The target is the copper chaperone PCu(A)C from Pseudomonadota.

Target sequence: MGNFLRLFGLLALGLAASSTFAGEAEIQVADPWVQAAPPSAKVLAAYLEIKNNGEKPQTLAEITSPVFGQVEIHRTTTRGNIARMEHLKELVIPPRSSVAIKPGGMHLMLMGGKNPLRAGDQVPMTLIFKNGEKIAISAAVRSMQEEDAGNSQHADHSKHQHH

Starting binder sequence: MKTIFEKIFGVDLDELVKLPKKERLEVLNKLFKEKLGIEDISKKFGFNGGKPLSSKNASNEIDISKFTDNPDDKDQFNIEIYYLLKF

Predicted complex (target, then binder):
């Protein structure tokens, strides 16, 4: 009696903890982020992963953001000796699989930004699927990676006043 | 702060985008030739009268390693070039 009840309770707690489990959320977006750039940059890159937990393919048709005029999905493809960036009008996420938008492959091009962004800012975006479903996300702006990591390792050496 | 593009070429992106596209492309070709030895930047990025161009193995990226060792700068540089060539 107790073991069955505890097992049931653990399942319920596990389900609640993992869901925000979204047995009903067939599409999940993971690790959305924007690469920071200086204010004069005309375009920013954004990256994310899209997981389709469903049994049917899902097609991403559009991405919008209230802080950019236009968002495009691009892929770098290689033919012969020339790399080519291609605008994807849509992106199919096969059933039971993921598609990654990562540096060096695909990227989101964020164009017509209304305000400069800084590391730590959040960029609201909406993914619009061909079936009319919409997923709101918030992408964190990440700093341009600085090589100052060694300086932060100088905690013992910061006895010398660094101005 | 300036973009890596602006640092390499010593130009102002805000002024460059104001040029009519034909003039901007001529300026870009000159900048790339003089600074990086690249003769036809539009063709290198797959722009030639709307026809797709191709390359093998993505090895034809523009090498800016003498200006930066940050891989994020390379991505930013490439998408900025794409924007300037397309729009």
């Amino acid at each position: 009696m107790g073991n069955f009840l505890r097992l049931f309770g653990l399942l319920a707690l596990g389900l609640a903890a993992s869901s925000t489990f979204a047995g009903e959320a067939e599409i999940q977006v993971a690790d959305p982020w924007v690469q920071a750039a200086p204010p004069s940059a005309k375009v920013l890159a954004a990256y994310l992963e899209i997981k389709n937990n469903g049994e049917k393919p899902q097609t991403l048709a559009e991405i919008t953001s209230p802080v950019f005029g236009q968002v495009e999905i691009h892929r770098t493809t290689t033919r012969g000796n020339i790399a080519r960036m291609e605008h994807l009008k849509e992106l199919v996420i096969p059933p039971r699989s993921s598609v990654a938008i990562k540096p060096g492959g695909m990227h989101l091009m964020l164009m017509g930004g209304k305000n400069p962004l800084r590391a730590g800012d959040q960029v609201p975006m909406t993914l619009i699927f061909k079936n009319g479903e919409k997923i709101a996300i918030s992408a964190a702006v990440r700093s341009m990676q600085e090589e100052d990591a060694g300086n932060s390792q100088h905690a013992d050496h910061s006895k010398h006043q660094h101005h | 702060m300036k973009t890596i593009f602006e640092k390499i070429f010593g130009v102002d992106l805000d002024e460059l985008v104001k040029l009519p596209k034909k003039e901007r492309l001529e300026v870009l070709n000159k900048l790339f030739k003089e600074k990086l030895g690249i003769e036809d930047i539009s063709k290198k990025f797959g722009f030639n009268g709307g026809k797709p161009l191709s390359s093998k193995n993505a090895s034809n990226e523009i090498d800016i390693s003498k200006f930066t060792d940050n891989p994020d700068d390379k991505d930013q540089f490439n998408i900025e070039i794409y924007y300037l060539l397309k729009f």

Every structure and effect described here comes from prediction, and no binding has been measured.

## Proline at position 79

Is I79->P likely to make the binder stickier toward the target? No, likely less sticky. In the reference, the best design so far, the binder's I79 sits in helix 5 against target V43, L44, A45, H107 and M109. With proline, the binder has no reliable placement. Proline cannot donate a backbone hydrogen bond, so it probably distorts this helix.

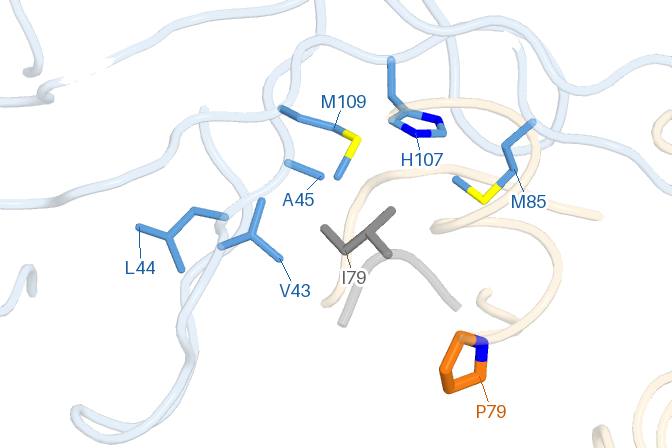
I79->P beside target V43, H107 and M109, with the old side chain gray, the new one orange and target residues blue. Throughout, dashed lines are the polar contacts of just the one model drawn; only those that persist from model to model count as bonds in the text.

## Phenylalanine at position 44

With K44->F, is binding tightened or loosened? Seemingly neither, in the prediction. The binder's K44, in helix 4, has no lasting contact, and phenylalanine only grazes target A83, apparently burying too little surface to matter.

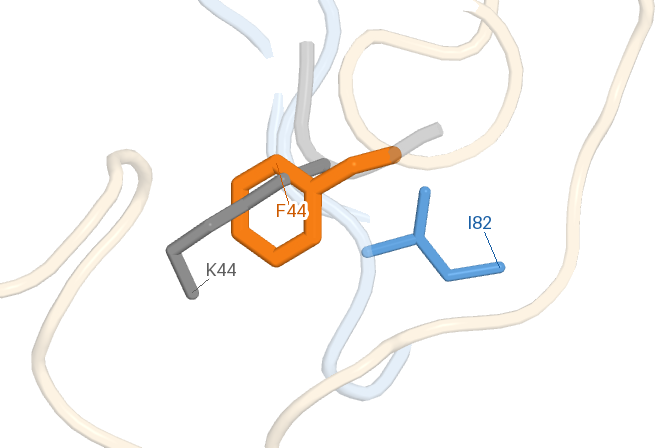
K44->F near target I82.

## The first residue

What does M1->I do to binding? It is predicted to impair it. The binder's M1 rests on target P38, whereas the isoleucine design has no dependable pose. Flexible methionine may fit against that ring better than a shorter, branched side chain.

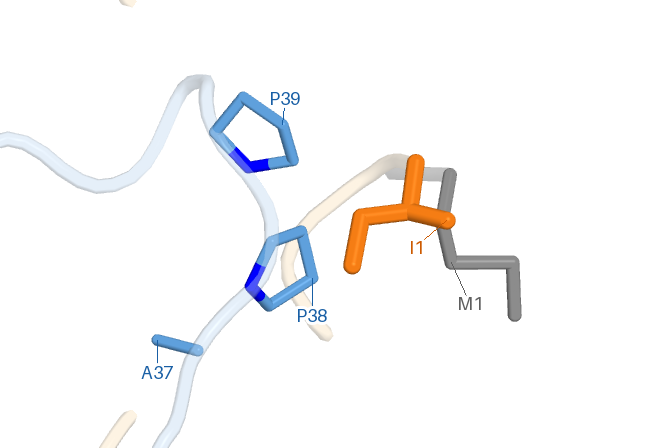
M1->I beside target A37, P38 and P39.

## Loop positions 56 and 58

Is the K56->R/A58->D design a better binder than the reference? No, they are predicted to be on par. Binder position 56 goes from no stable contact to brushing target R84, while position 58 trades a glancing contact with target A83 for others with R79 and R84. Aspartate suits arginine neighbors, but no salt bridge appears.

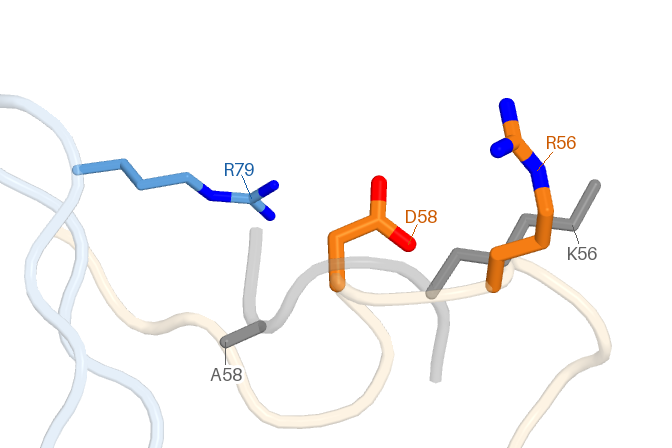
K56->R/A58->D near target R79.

## Lysine at position 6

Is the E6->K design going to bind worse? Yes, it is expected to. The binder's E6, in helix 1, hydrogen-bonds to target S40. Lysine cannot accept that bond and reverses the charge near target K42, which may be why the docking becomes uncertain.

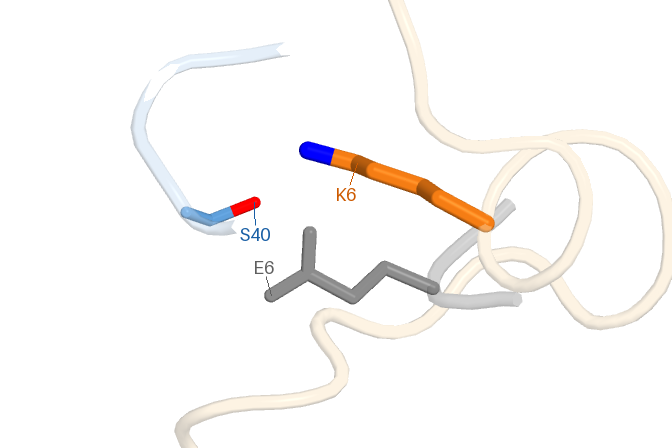
E6->K beside target S40.

## Tyrosine at position 80

Is binding impaired by E80->Y? Yes, according to the model. The binder's E80, in helix 5, lies against target A41 and K42 and hydrogen-bonds to the K42 backbone. The tyrosine design finds no convincing position, perhaps because its ring cannot reproduce that close polar fit.

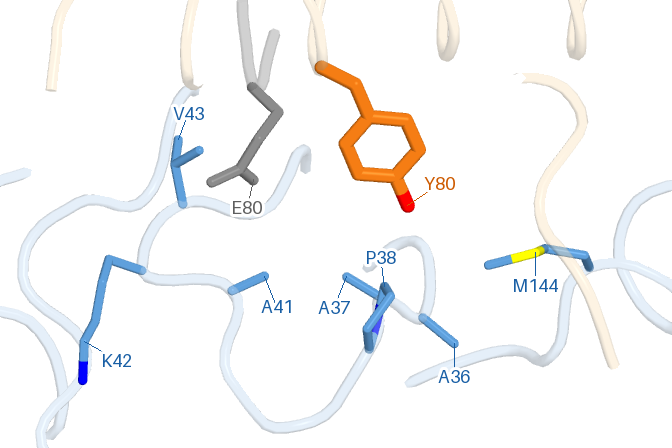
E80->Y among target P38, A41, K42 and V43.

## Positions 45 and 79

Is F45->M/I79->E likely to make the binder stickier? No, likely less sticky, and its placement becomes unreliable. The binder's F45, in helix 4, only skims target M85, while I79 covers a largely nonpolar patch. Burying a charge there could be costly, though the methionine may share the blame.

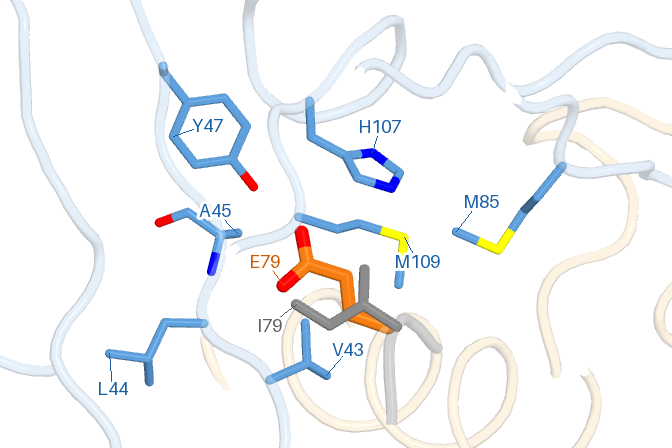
I79->E beside target V43, M85, H107 and M109.

## Positions 14 and 79

Does D14->Q/I79->W tighten or loosen binding? It loosens it, by the look of the prediction, which settles on no clear pose. Neutral glutamine cannot keep the salt bridge from the binder's D14, in helix 2, to target K42. Tryptophan may also crowd the space by target V43 and H107. Either could be responsible.

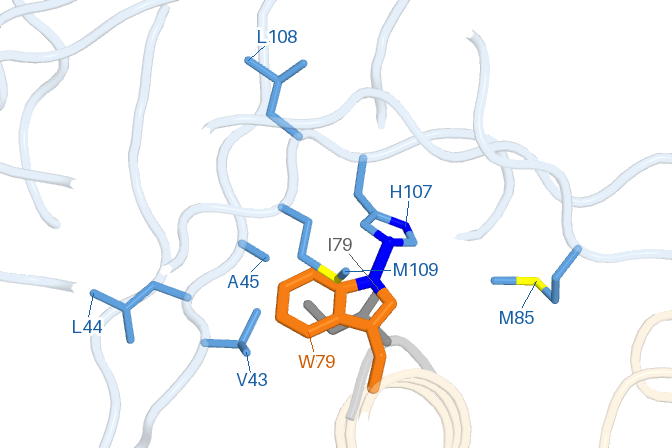
I79->W beside target V43, H107 and M109.

## Positions 13 and 53

What does L13->R/L53->K do to binding? It impairs predicted binding and leaves the pose in doubt. The binder's L13, in helix 2, lightly touches target S40, A41 and K42, while L53, in a loop, has no regular partner. Added positive charge near target K42 or weakened packing within the binder could explain this, but the replacements are not separated.

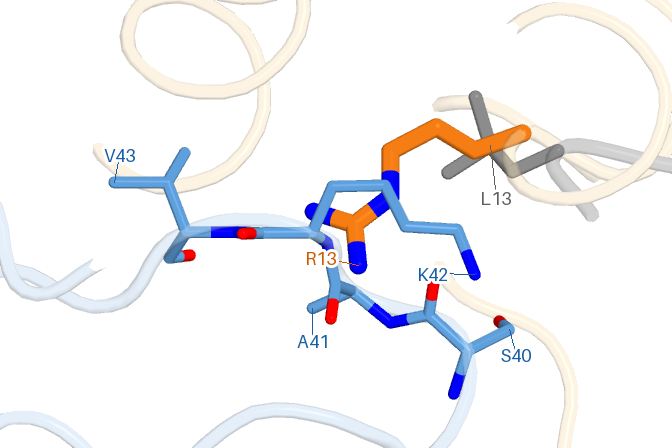
L13->R beside target S40, A41, K42 and V43.

## Arginine at position 82

Would the Y82->R design outperform the reference? No, it is modelled as the poorer binder, without a trustworthy pose. The binder's Y82, in helix 5, nestles against target H74, M85 and M109. These residues plausibly prefer a broad aromatic ring to a flexible, charged chain.

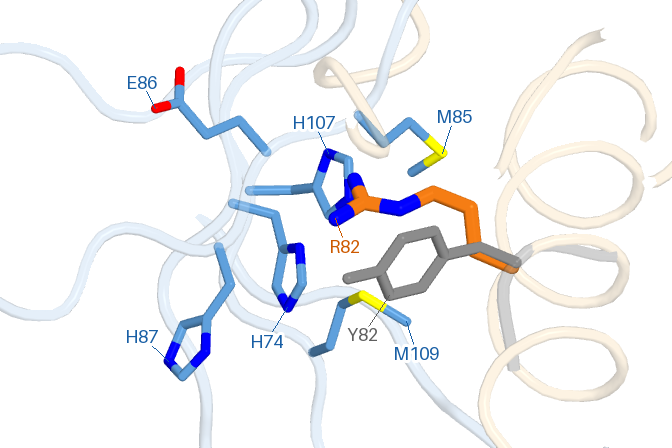
Y82->R among target H74, M85 and M109.

## Aspartate at position 54

Is the S54->D design going to bind worse? No, it is predicted to bind about equally. Neither residue at this binder loop position keeps contact with the target, so the added charge seems to have little to act on.

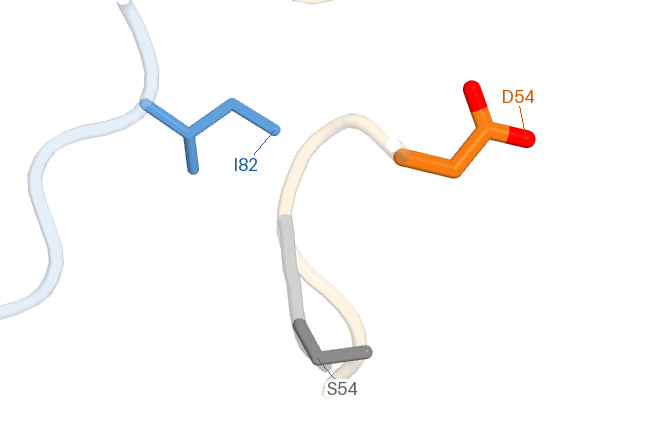
S54->D near target I82.

## Positions 6 and 56

Is binding impaired by E6->D/K56->R? Yes, the prediction is weaker and the docking unclear. The binder's K56 has no steady partner, and arginine was tolerated there alongside A58->D. Suspicion therefore falls on position 6, where aspartate keeps the charge but may be too short to reach target S40.

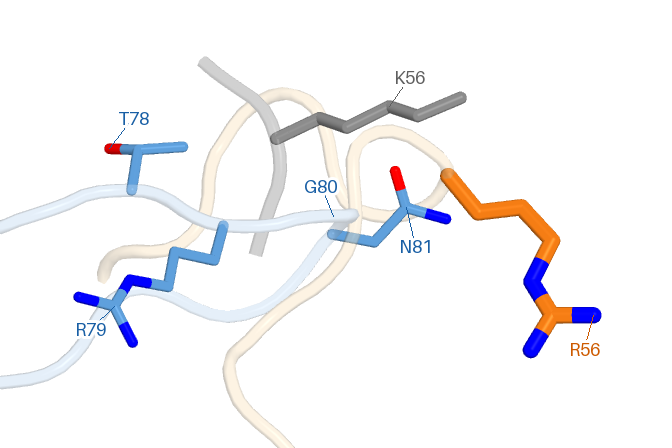
K56->R near target T78, R79, G80 and N81.

## Positions 75 and 78

Is D75->T/N78->L likely to make the binder stickier? Yes, likely stickier, and this design becomes the reference. In binder helix 5, D75 only skirts target Y47, P103 and G104, and N78 grazes M85. Now T75 leans on target H107, and L78 lies across A83, R84 and M85.

Less polar side chains probably suit this strand surface, although the credit belongs to the pair. Elsewhere, the binder's I62 gains a backbone hydrogen bond with target A83, and its D63 meets target N81.

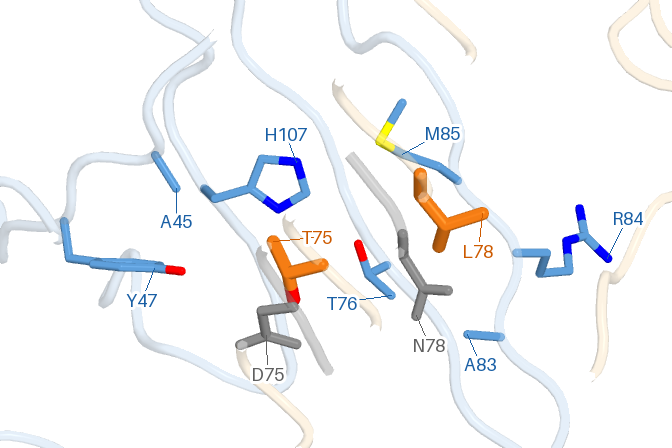
D75->T/N78->L beside target A83, R84, M85 and H107.

## Aspartate at position 57

With N57->D, is binding tightened or loosened? Seemingly neither, in the model, so the reference stays. The binder's loop residue N57 brushes target R79, but aspartate makes no lasting contact. Binder M1 also loses target M144, and binder Q76 its hydrogen bond to the target V43 backbone, at no evident cost.

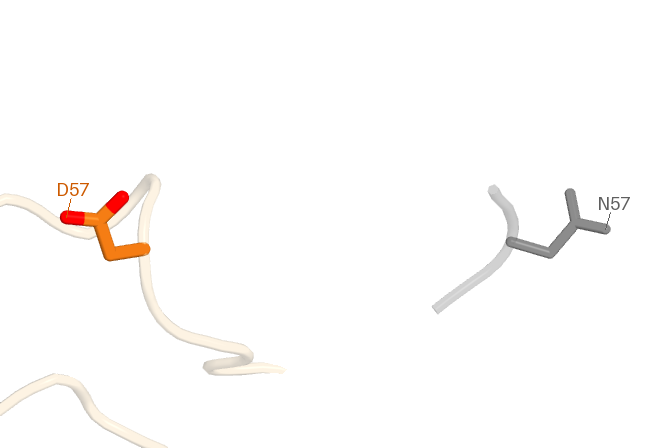
N57->D, with no target residue close enough to be drawn.

## Phenylalanine at position 64

What does I64->F do to binding? It is predicted to improve it, and is carried forward. The binder's loop residue I64 hardly meets target N81. F64 pairs with N81 backbone to backbone and rests on target A83, so the ring may help seat the loop along the target's strand.

The binder's K74 also gains hydrogen bonds to target N81 and the G80 backbone. These changes apparently outweigh the loss of binder D63 and S65 contacts with target N81, and of the binder Q76 bond to target V43.

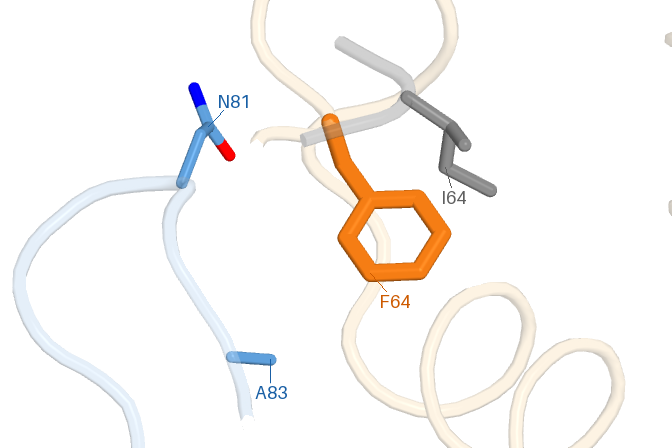
I64->F beside target N81 and A83.

## Positions 42 and 57

Is the S42->E/N57->D design a better binder than the reference? Yes, it is computed to be better, and both replacements are kept. Neither binder position, in helix 4 or the loop, holds a target contact before or after, so the contacts do not explain the gain. N57->D alone made no clear difference on an earlier reference, but S42->E is never tried by itself.

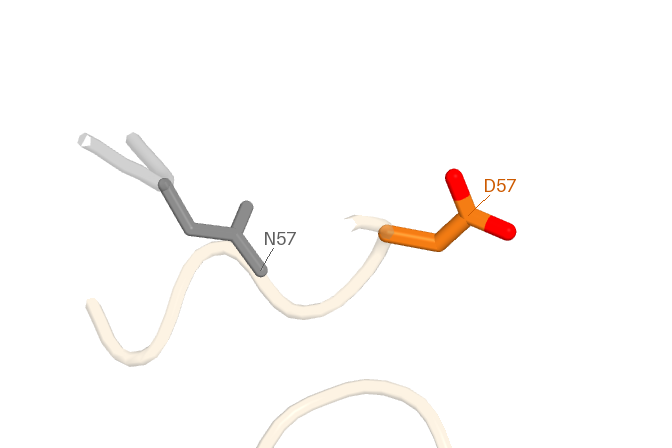
N57->D, with no target residue within drawing range.

## Serine at position 79

Is the I79->S design going to bind worse? No, it is predicted to bind better, and becomes the reference. The binder's I79 lies against target V43, M85, H107 and M109. Serine keeps the V43 contact and hydrogen-bonds to H107, while an unfavorable approach between binder D72 and target E147 disappears.

The site may therefore welcome a small, neutral hydrogen-bonding group. Proline, glutamate and tryptophan were tried on the starting binder, however, so the comparison is indirect.

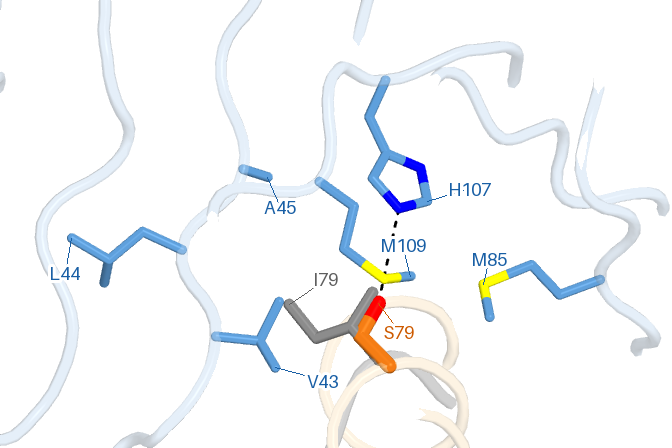
I79->S beside target V43, M85, H107 and M109.

## What the target asks of a binder

The best design overall carries S42->E/N57->D/I64->F/D75->T/N78->L/I79->S. It has a confidently modelled interface and is predicted to bind far better than the start.

Final binder sequence: MKTIFEKIFGVDLDELVKLPKKERLEVLNKLFKEKLGIEDIEKKFGFNGGKPLSSKDASNEIDFSKFTDNPDDKTQFLSEIYYLLKF

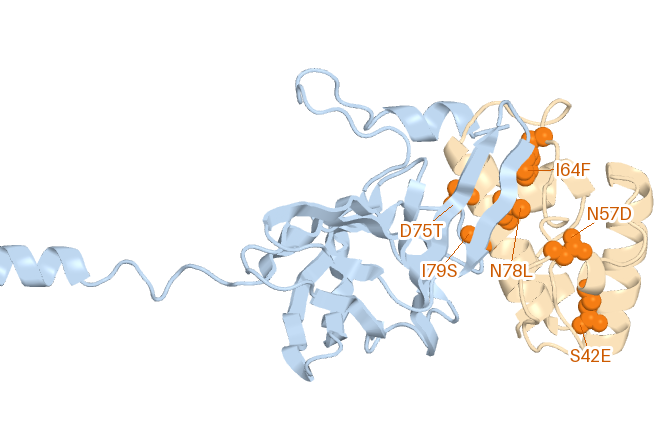
The final complex, with the target pale blue, the binder pale orange and side chains that differ from the start as orange spheres.

The predictions favor a binder whose helix 5 carries the center of the interface. They support less polar residues at 75 and 78 against target H107 and A83 to M85, a small hydroxyl at 79 for target H107, and glutamate at 80 for the target's K42 and V43 backbone. The binder's aromatic Y82, Y83 and F87 cover a methionine-rich surface of target M85, M109 and M111, while its K86 pairs with target E72, though of these only Y82 is tested.

On one flank, the predictions favor keeping binder M1 on target P38, E6 reaching S40 and D14 paired with K42. On the other, they favor a binder loop that bonds backbone to backbone with target N81 and A83, with phenylalanine at 64 and with E61 forming a salt bridge to target R79.

They argue against proline at binder position 79, isoleucine at 1, lysine at 6, tyrosine at 80 and arginine at 82. Paired replacements also cast doubt on charge or bulk at 79, a shorter acid at 6, arginine at 13 and losing the charge at 14. Peripheral replacements mostly change little, although the predicted gain from S42->E/N57->D shows that positions without contacts can still matter.